An arginine on one of the target's helices is the landmark of this site, with both aromatic and acidic side chains of the starting antibody gathered around it. The target is a MarR family transcriptional regulator from Streptomyces, and the binder is an Fv. All structures and binding effects here are computed, and none is measured.

Target sequence: MSQRPIGSPRPAEPAVAEMSELIELLEVVWERSRDTVSAPPVSSAQARVLFLVDGNGEMNLRELGRLLEAAPPSVTRLCDRLQAVGFLERHPGSDDRREVLLRLTPGGRAYLERLRASRQEALARAMAAMSPASRTALAAGLVGFCSAVTTPLRLPSQPPRTA

Starting Fv: VH: QVQLVQSGAEVKKPGASVKVSCKASGYTFTDYDMNWVRQATGQGLEWMGWMYTRDGKTGYAQKFQGRVTMTRNTSISTAYMELSSLRSEDTAVYYCARELFPYPQSHDFAMAVWGQGTTVTVSS VL: QSVLTQPPSVSAAPGQKVTISCSGSSSNIGSFGVYWYQQLPGTAPKLLIYSDRFRPSGIPDRFSGSKSGTSATLGITGLQTGDEADYYCGTEDHSSNDLFVFGGGTKLTVL

Here is the predicted structure of the unmutated complex.
Amino acid sequence: MSQRPIGSPRPAEPAVAEMSELIELLEVVWERSRDTVSAPPVSSAQARVLFLVDGNGEMNLRELGRLLEAAPPSVTRLCDRLQAVGFLERHPGSDDRREVLLRLTPGGRAYLERLRASRQEALARAMAAMSPASRTALAAGLVGFCSAVTTPLRLPSQPPRTA
Amino acid sequence: QVQLVQSGAEVKKPGASVKVSCKASGYTFTDYDMNWVRQATGQGLEWMGWMYTRDGKTGYAQKFQGRVTMTRNTSISTAYMELSSLRSEDTAVYYCARELFPYPQSHDFAMAVWGQGTTVTVSS
Amino acid sequence: QSVLTQPPSVSAAPGQKVTISCSGSSSNIGSFGVYWYQQLPGTAPKLLIYSDRFRPSGIPDRFSGSKSGTSATLGITGLQTGDEADYYCGTEDHSSNDLFVFGGGTKLTVL
Repeated sequence: MSQRPIGSPRPAEPAVAEMSELIELLEVVWERSRDTVSAPPVSSAQARVLFLVDGNGEMNLRELGRLLEAAPPSVTRLCDRLQAVGFLERHPGSDDRREVLLRLTPGGRAYLERLRASRQEALARAMAAMSPASRTALAAGLVGFCSAVTTPLRLPSQPPRTA
Repeated sequence: QVQLVQSGAEVKKPGASVKVSCKASGYTFTDYDMNWVRQATGQGLEWMGWMYTRDGKTGYAQKFQGRVTMTRNTSISTAYMELSSLRSEDTAVYYCARELFPYPQSHDFAMAVWGQGTTVTVSS
Repeated sequence: QSVLTQPPSVSAAPGQKVTISCSGSSSNIGSFGVYWYQQLPGTAPKLLIYSDRFRPSGIPDRFSGSKSGTSATLGITGLQTGDEADYYCGTEDHSSNDLFVFGGGTKLTVL
């Protein structure tokens, strides 16, 4: 009857399994959003590059490869393709001109804005189908969850000083 | 109609080279990437490399680095794959394959248009 | 051992449904679209599915593709004797210098 050996940690909460299923569904929705924001279309890996570079303002090829856990030929191919579609540009670093830095073009930022808008529209339609009570509970839960995942590890330390 | 027509069968001795051609028609040759794929008798498909037909930039599978060269002649819409230092293991059917969508594209390696294949036999 | 693992063979009767799996990793199936190719005996491969789930023009809707995590599946419903072929998955792989890899192939027999 038991599906787990005695002493194994239980899955934390039933909601964790439901969240996992939701993420899988959202992956399908996100894929379809990329299809509707179609000119020019990008792959899942190419979109990840655009999000990483956007989130950091700019970054070098080596750091991008580390974040993607990708071999240099793959990183070069992804960036070459994104540059060719006009979403990414390379430029020399201000501190070390031999360093190549990646930056989104205005076209790349516009593409991400359209992609985010399409995804948010899909989520808004789903939320509009929820009862007001469920919507309020979800919003409260999301605030707490997002805080938990984005808060850095806090060591016991002094609070910020006041003036 | 979009079509890729490859050169005829080749018989080579070990140590020789072979150059297979792939003539494209029915579309703008320089708008699409070209791939090369081979298949030994009774074996699976093996990707050899790609070529961006506009500027000739290539990427080769590691197994073929140093032995394969992919080129094109845009004036006659023809792609080429040359494999050198042939061995018996290189006996296979060699295919050219065009991408489904023009460059730049979102569906890399969607190989939708295939040549008929070129049998290369390497025997002593 | 192939980077992408497919069963070497599957079989089913005409009219039945069959699925063919393709198992990979986060560096390939988890990051890139999955492609499915049909190869009838003595012919060049034919693209059935691109980018996980899309069918090129001319491919009937009884062929379907799906992906979950690092695994992809080709589904064939209403199986016909003409579907007897080898089936290959393929995808990009960003952890190696090979860029694109095929699975080892699955031989479908229609009994």

Binder residues are marked HC (heavy chain) or LC (light chain) and numbered sequentially along each chain. Each candidate is compared with the working design, meaning the best so far.

The first candidate pairs HC Asp33Glu with HC Trp50Tyr. The aspartate forms a salt bridge with target Arg81, and the tryptophan lies against target Arg77. Carrying both, the binder is predicted to bind far better, and it becomes the working design. The glutamate bridges both arginines and the tyrosine hydrogen-bonds to target Arg77, which loses its bridge to LC Glu92. Longer reach and the new hydrogen bond could each contribute.

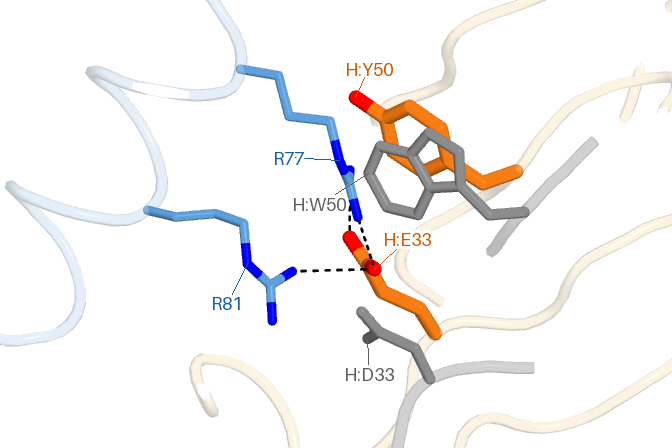
HC Asp33Glu and Trp50Tyr by target Arg77 and Arg81, with old side chains gray, new ones orange and target residues blue. Dashes in these pictures mark polar contacts in a single prediction; a bond that most other predictions lack is treated as absent in the text.

Next come HC His107Leu and Asp108Trp, where the histidine touches target Pro41 and the aspartate bridges both arginines. Predicted affinity is diminished, so neither is kept. The leucine shifts to target Pro40, the tryptophan rests on target Arg77, and neighboring loop residues lose contacts with target Arg81 and Pro41. The added bulk may unsettle CDR-H3.

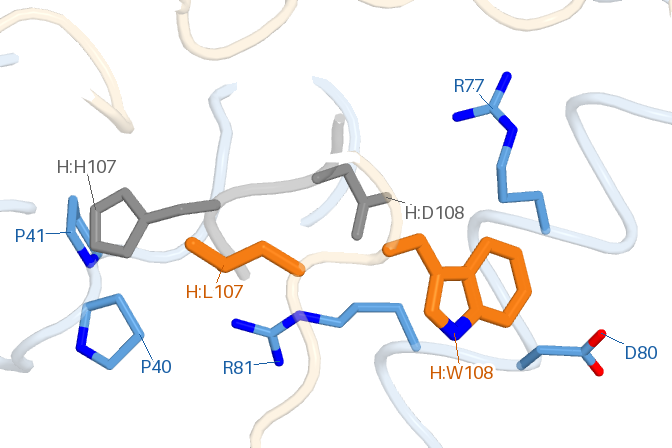
HC His107Leu and Asp108Trp with target Pro40, Pro41, Arg77 and Arg81.

HC Tyr103Lys replaces a ring lying against target Arg81 and Ala84, while LC Asp52Lys replaces an acid near target Glu31. The modelled interface is likely worse, and the pair is dropped. LC Lys52 gains salt bridges to target Glu31 and Asp35, but HC Lys103 puts positive charge beside target Arg81, which may outweigh them.

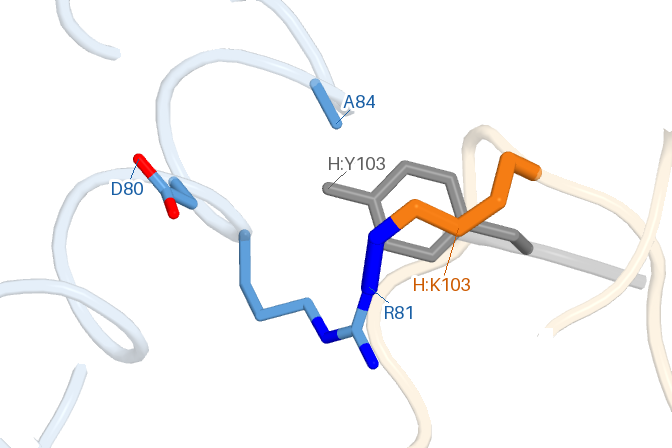
HC Tyr103Lys near target Asp80, Arg81 and Ala84.

LC Ser31Tyr changes a residue whose backbone hydrogen-bonds to that of target Ala45. With it, the binder is expected to bind much as before, so serine stays. The ring lies against target Ala45 and Arg48, perhaps just offsetting the loss of the backbone bond and of the contact between LC Phe32 and target Leu78.

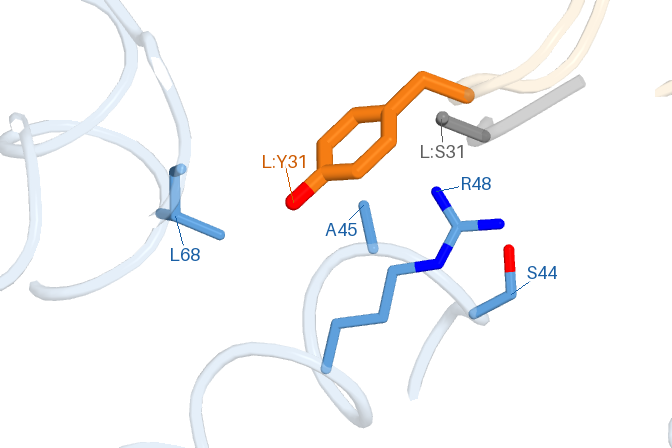
LC Ser31Tyr beside target Ser44, Ala45, Arg48 and Leu68.

LC Ser95Leu comes with LC Leu99Ser. The serine only grazes target Glu69 and Ala71, whereas the leucine sits against target Pro73, Ser74 and Arg77. Carrying these mutations, the binder is severely impaired in predicted binding, and both are discarded. LC Leu95 remains peripheral, LC Ser99 keeps only the arginine contact, and HC Glu33 loses its bridge to that arginine. Lost nonpolar packing on target Pro73 is a plausible cause, though it is not isolated.

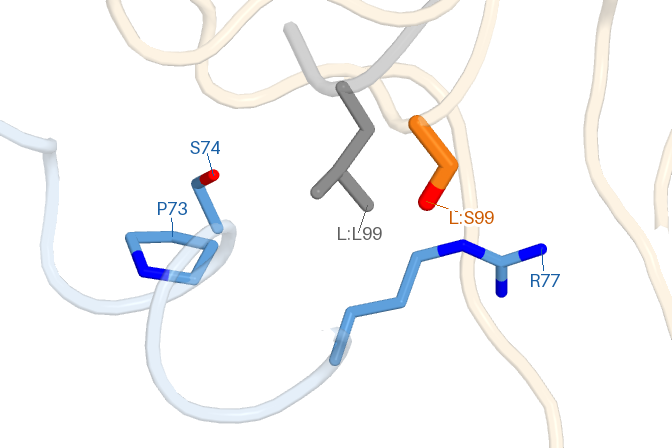
LC Leu99Ser with target Pro73, Ser74 and Arg77.

HC Ser106Arg replaces a serine that hydrogen-bonds to the backbone of target Pro41. Computed affinity falls, so the working design stands. The arginine touches target Val42 and makes a backbone hydrogen bond to target Gln46, but a large cation may be a poor match for a site already rich in arginine.

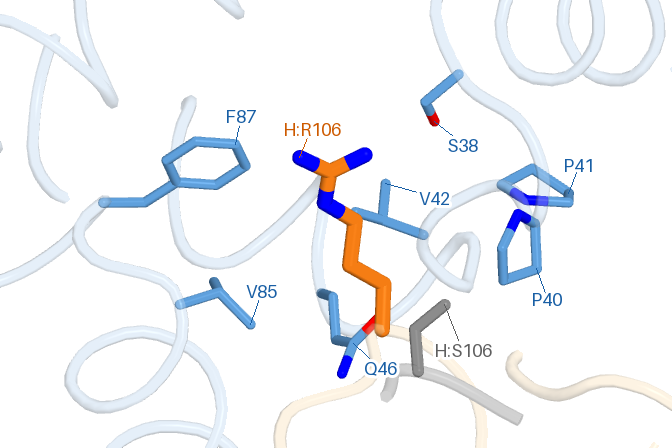
HC Ser106Arg among target Pro41, Val42, Gln46 and Val85.

LC His94Val and Leu99Val both lie in CDR-L3. The histidine touches target Ala70 and pairs backbones with target Ala71, and the leucine covers target Pro73, Ser74 and Arg77. The predicted interface is about equal, and neither is adopted. LC Val94 keeps the histidine's contacts and adds target Ser74. LC Val99 still touches target Pro73, suggesting that a smaller hydrophobe can suffice.

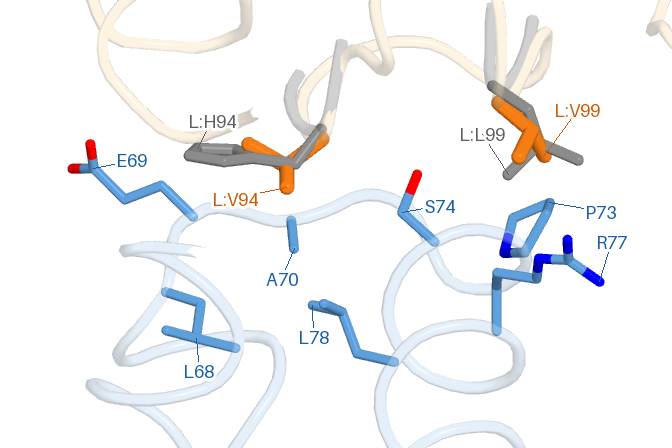
LC His94Val and Leu99Val with target Ala70, Pro73, Ser74 and Arg77.

LC Ser31Leu revisits the backbone partner of target Ala45. In the model, the binder may well hold on just as before, and serine is retained. The backbone bond survives and leucine adds no packing, so its side chain seems to offer little.

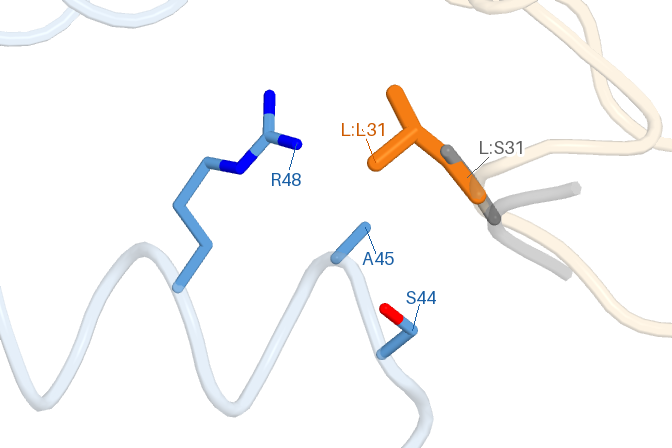
LC Ser31Leu near target Ser44, Ala45 and Arg48.

HC Pro104Ala trims a proline resting on target Ala84 and Val85. Carrying it, the binder improves in predicted binding and becomes the working design. Alanine hardly reaches either residue, but HC Tyr103 gains a backbone hydrogen bond to target Arg81 and HC Lys57 settles against target Asp80. Other contacts disappear, including the hydrogen bond from HC Tyr50 to target Arg77, so contacts alone do not explain the gain. The loop may sit more comfortably without proline's constraint.

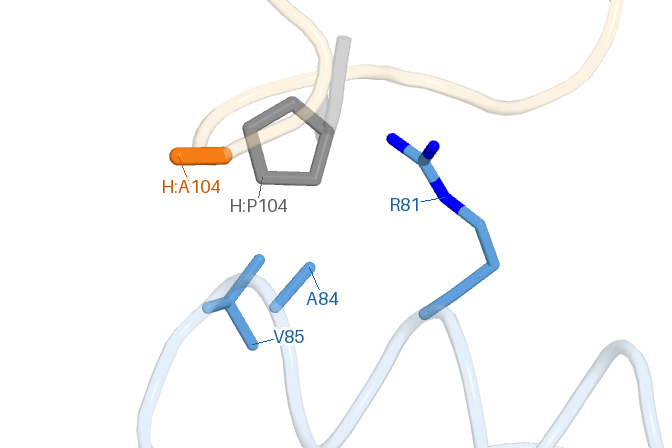
HC Pro104Ala by target Arg81, Ala84 and Val85.

HC Glu33Asp shortens the acid that bridges target Arg77 and Arg81. Predicted affinity drops, so glutamate stays. Aspartate still bridges both, and HC Glu99 gains a bridge to target Arg77, but HC Tyr103 loses its backbone bond to target Arg81. Since charge is unchanged, the extra methylene probably allows better geometry.

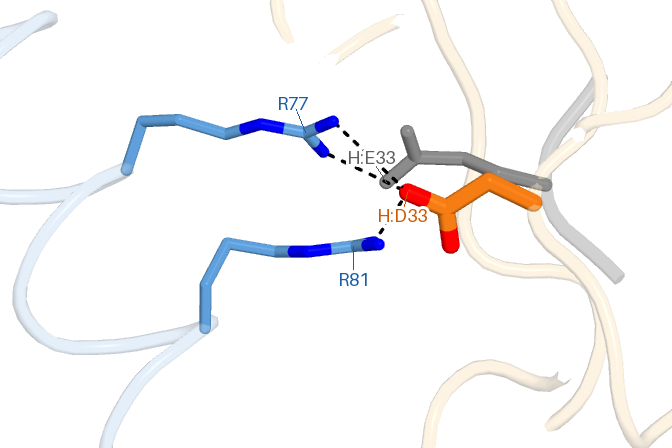
HC Glu33Asp with target Arg77 and Arg81.

HC Tyr50Trp swaps the ring against target Arg77, and LC Gly33Phe fills a position with no stable target contact. The computed interface is likely on a par with the working design, which is kept. Tryptophan covers the same arginine, and phenylalanine reaches target Val42 and Ser43. Either ring appears acceptable at HC position 50, unless the two mutations cancel.

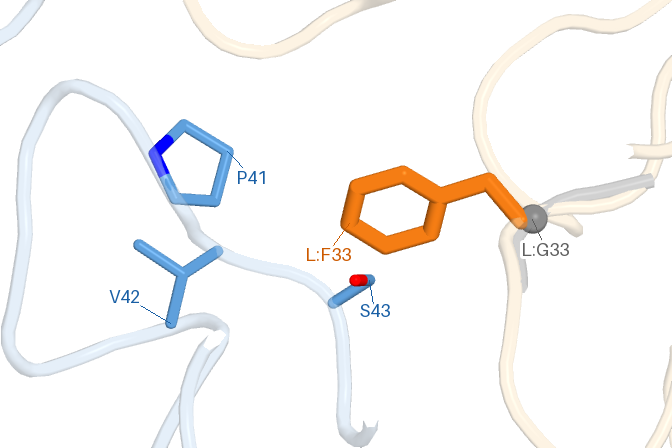
LC Gly33Phe beside target Pro41, Val42 and Ser43.

HC His107Asn and LC His94Leu replace histidines touching target Pro40 and Ala70, respectively. With both, the binder is expected to bind more avidly, and they enter the working design. The old contacts persist, LC Leu94 and Asp93 gain backbone hydrogen bonds to target Ser74, and LC Ser31 bonds to target Arg48. Better seating of CDR-L3 could explain this, but neither mutation can be credited alone.

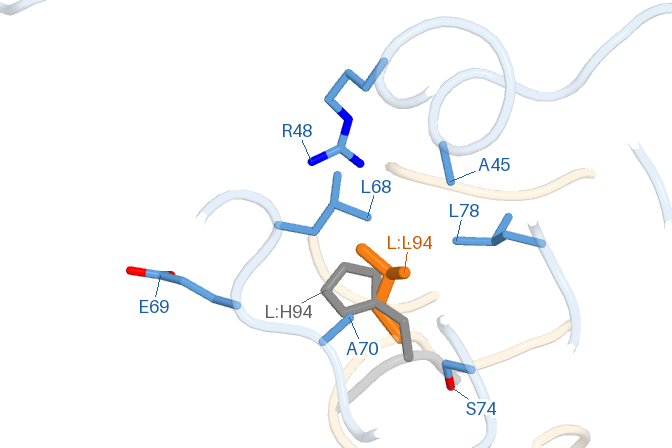
LC His94Leu among target Arg48, Leu68, Ala70, Ser74 and Leu78.

HC Tyr103Glu and Asp108Thr alter a ring on target Ala84 and an acid bridging target Arg77 and Arg81. Carrying them, the binder is essentially unchanged in predicted binding, and they are left out. Glutamate keeps the alanine contact, while threonine gives up the bridges and touches target Pro40. A new hydrogen bond from HC Tyr52 to target Arg77 may help compensate.

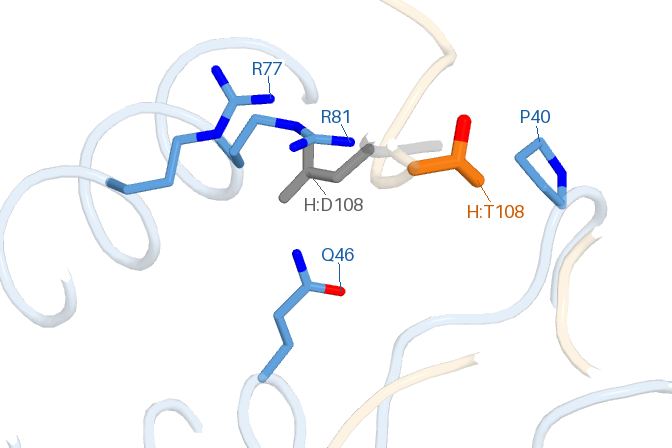
HC Asp108Thr with target Pro40, Gln46, Arg77 and Arg81.

HC Asp108Ser changes the same bridging acid, alongside LC Ser96Ala at the fringe of target Ala71 and Ser74. Modelled affinity holds level, and the working design stays as it is. Both new residues make only glancing contact. The salt bridges from HC Asp108 thus look dispensable, perhaps because HC Glu33 already engages both arginines.

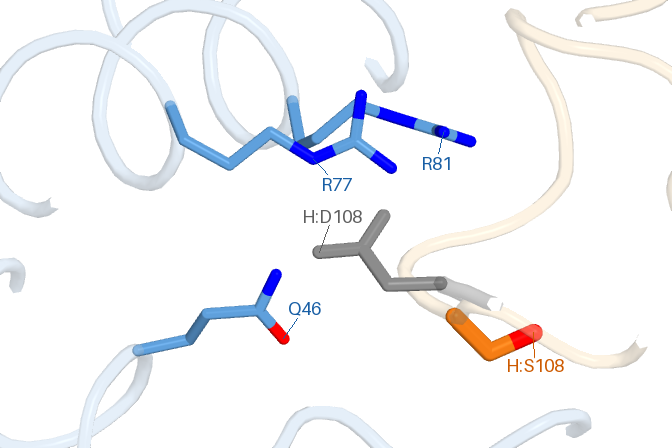
HC Asp108Ser near target Gln46, Arg77 and Arg81.

HC Pro102Glu and Ser106Gln replace a proline that brushes target Arg81 and a serine that now bonds to target Gln46 and touches target Val85. The predicted interface is likely no different, so neither is taken forward. Glutamate finds no lasting partner, and glutamine keeps only the valine contact, suggesting that the serine's hydrogen bond is not essential.

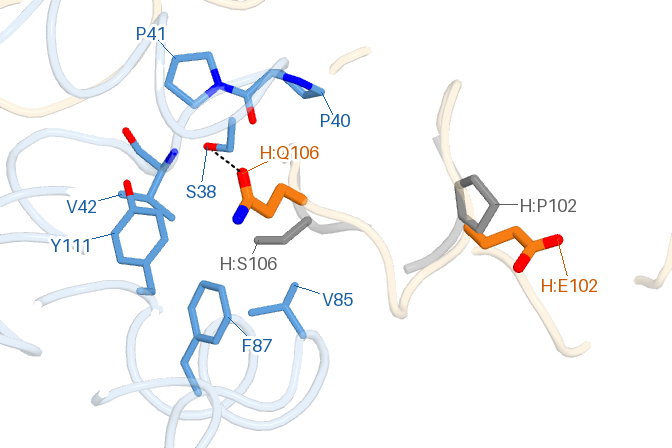
HC Pro102Glu and Ser106Gln with target Pro40, Pro41, Val42 and Val85.

The best design overall carries HC Asp33Glu, Trp50Tyr, Pro104Ala and His107Asn, plus LC His94Leu. It is predicted to bind far better than the start, with a confidently modelled interface.

Its sequence: VH: QVQLVQSGAEVKKPGASVKVSCKASGYTFTDYEMNWVRQATGQGLEWMGYMYTRDGKTGYAQKFQGRVTMTRNTSISTAYMELSSLRSEDTAVYYCARELFPYAQSNDFAMAVWGQGTTVTVSS VL: QSVLTQPPSVSAAPGQKVTISCSGSSSNIGSFGVYWYQQLPGTAPKLLIYSDRFRPSGIPDRFSGSKSGTSATLGITGLQTGDEADYYCGTEDLSSNDLFVFGGGTKLTVL

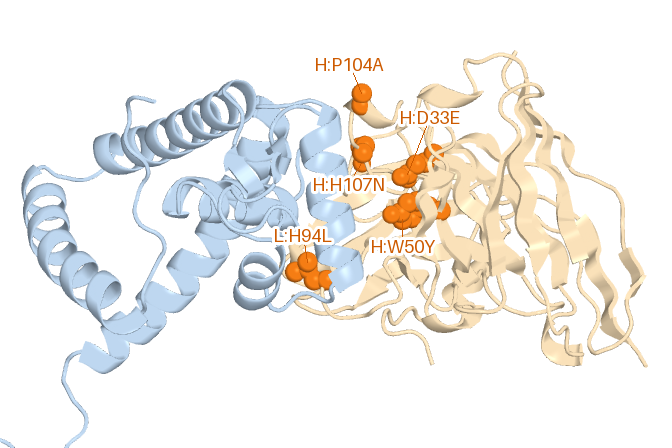
The whole final complex, with the target pale blue, the binder pale orange and side chains that differ from the start as orange spheres.

The predictions favor a binder built around target Arg77 and Arg81, with glutamate at HC position 33 reaching both and aromatic rings at HC positions 50 and 109 against the former. They prefer alanine to proline at HC position 104 and favor HC Asn107 together with LC Leu94, whose backbone bonds to target Ala71 and Ser74. An aliphatic side chain at LC position 99 appears to suit target Pro73. HC position 108 accepts aspartate or a small polar residue, and enlarging LC Ser31 brings no predicted gain.

The models argue against arginine at HC position 106 and the shorter acid at HC position 33. On the weaker evidence of paired mutations, they also disfavor lysine at HC position 103, bulky hydrophobes at HC positions 107 and 108, and serine at LC position 99.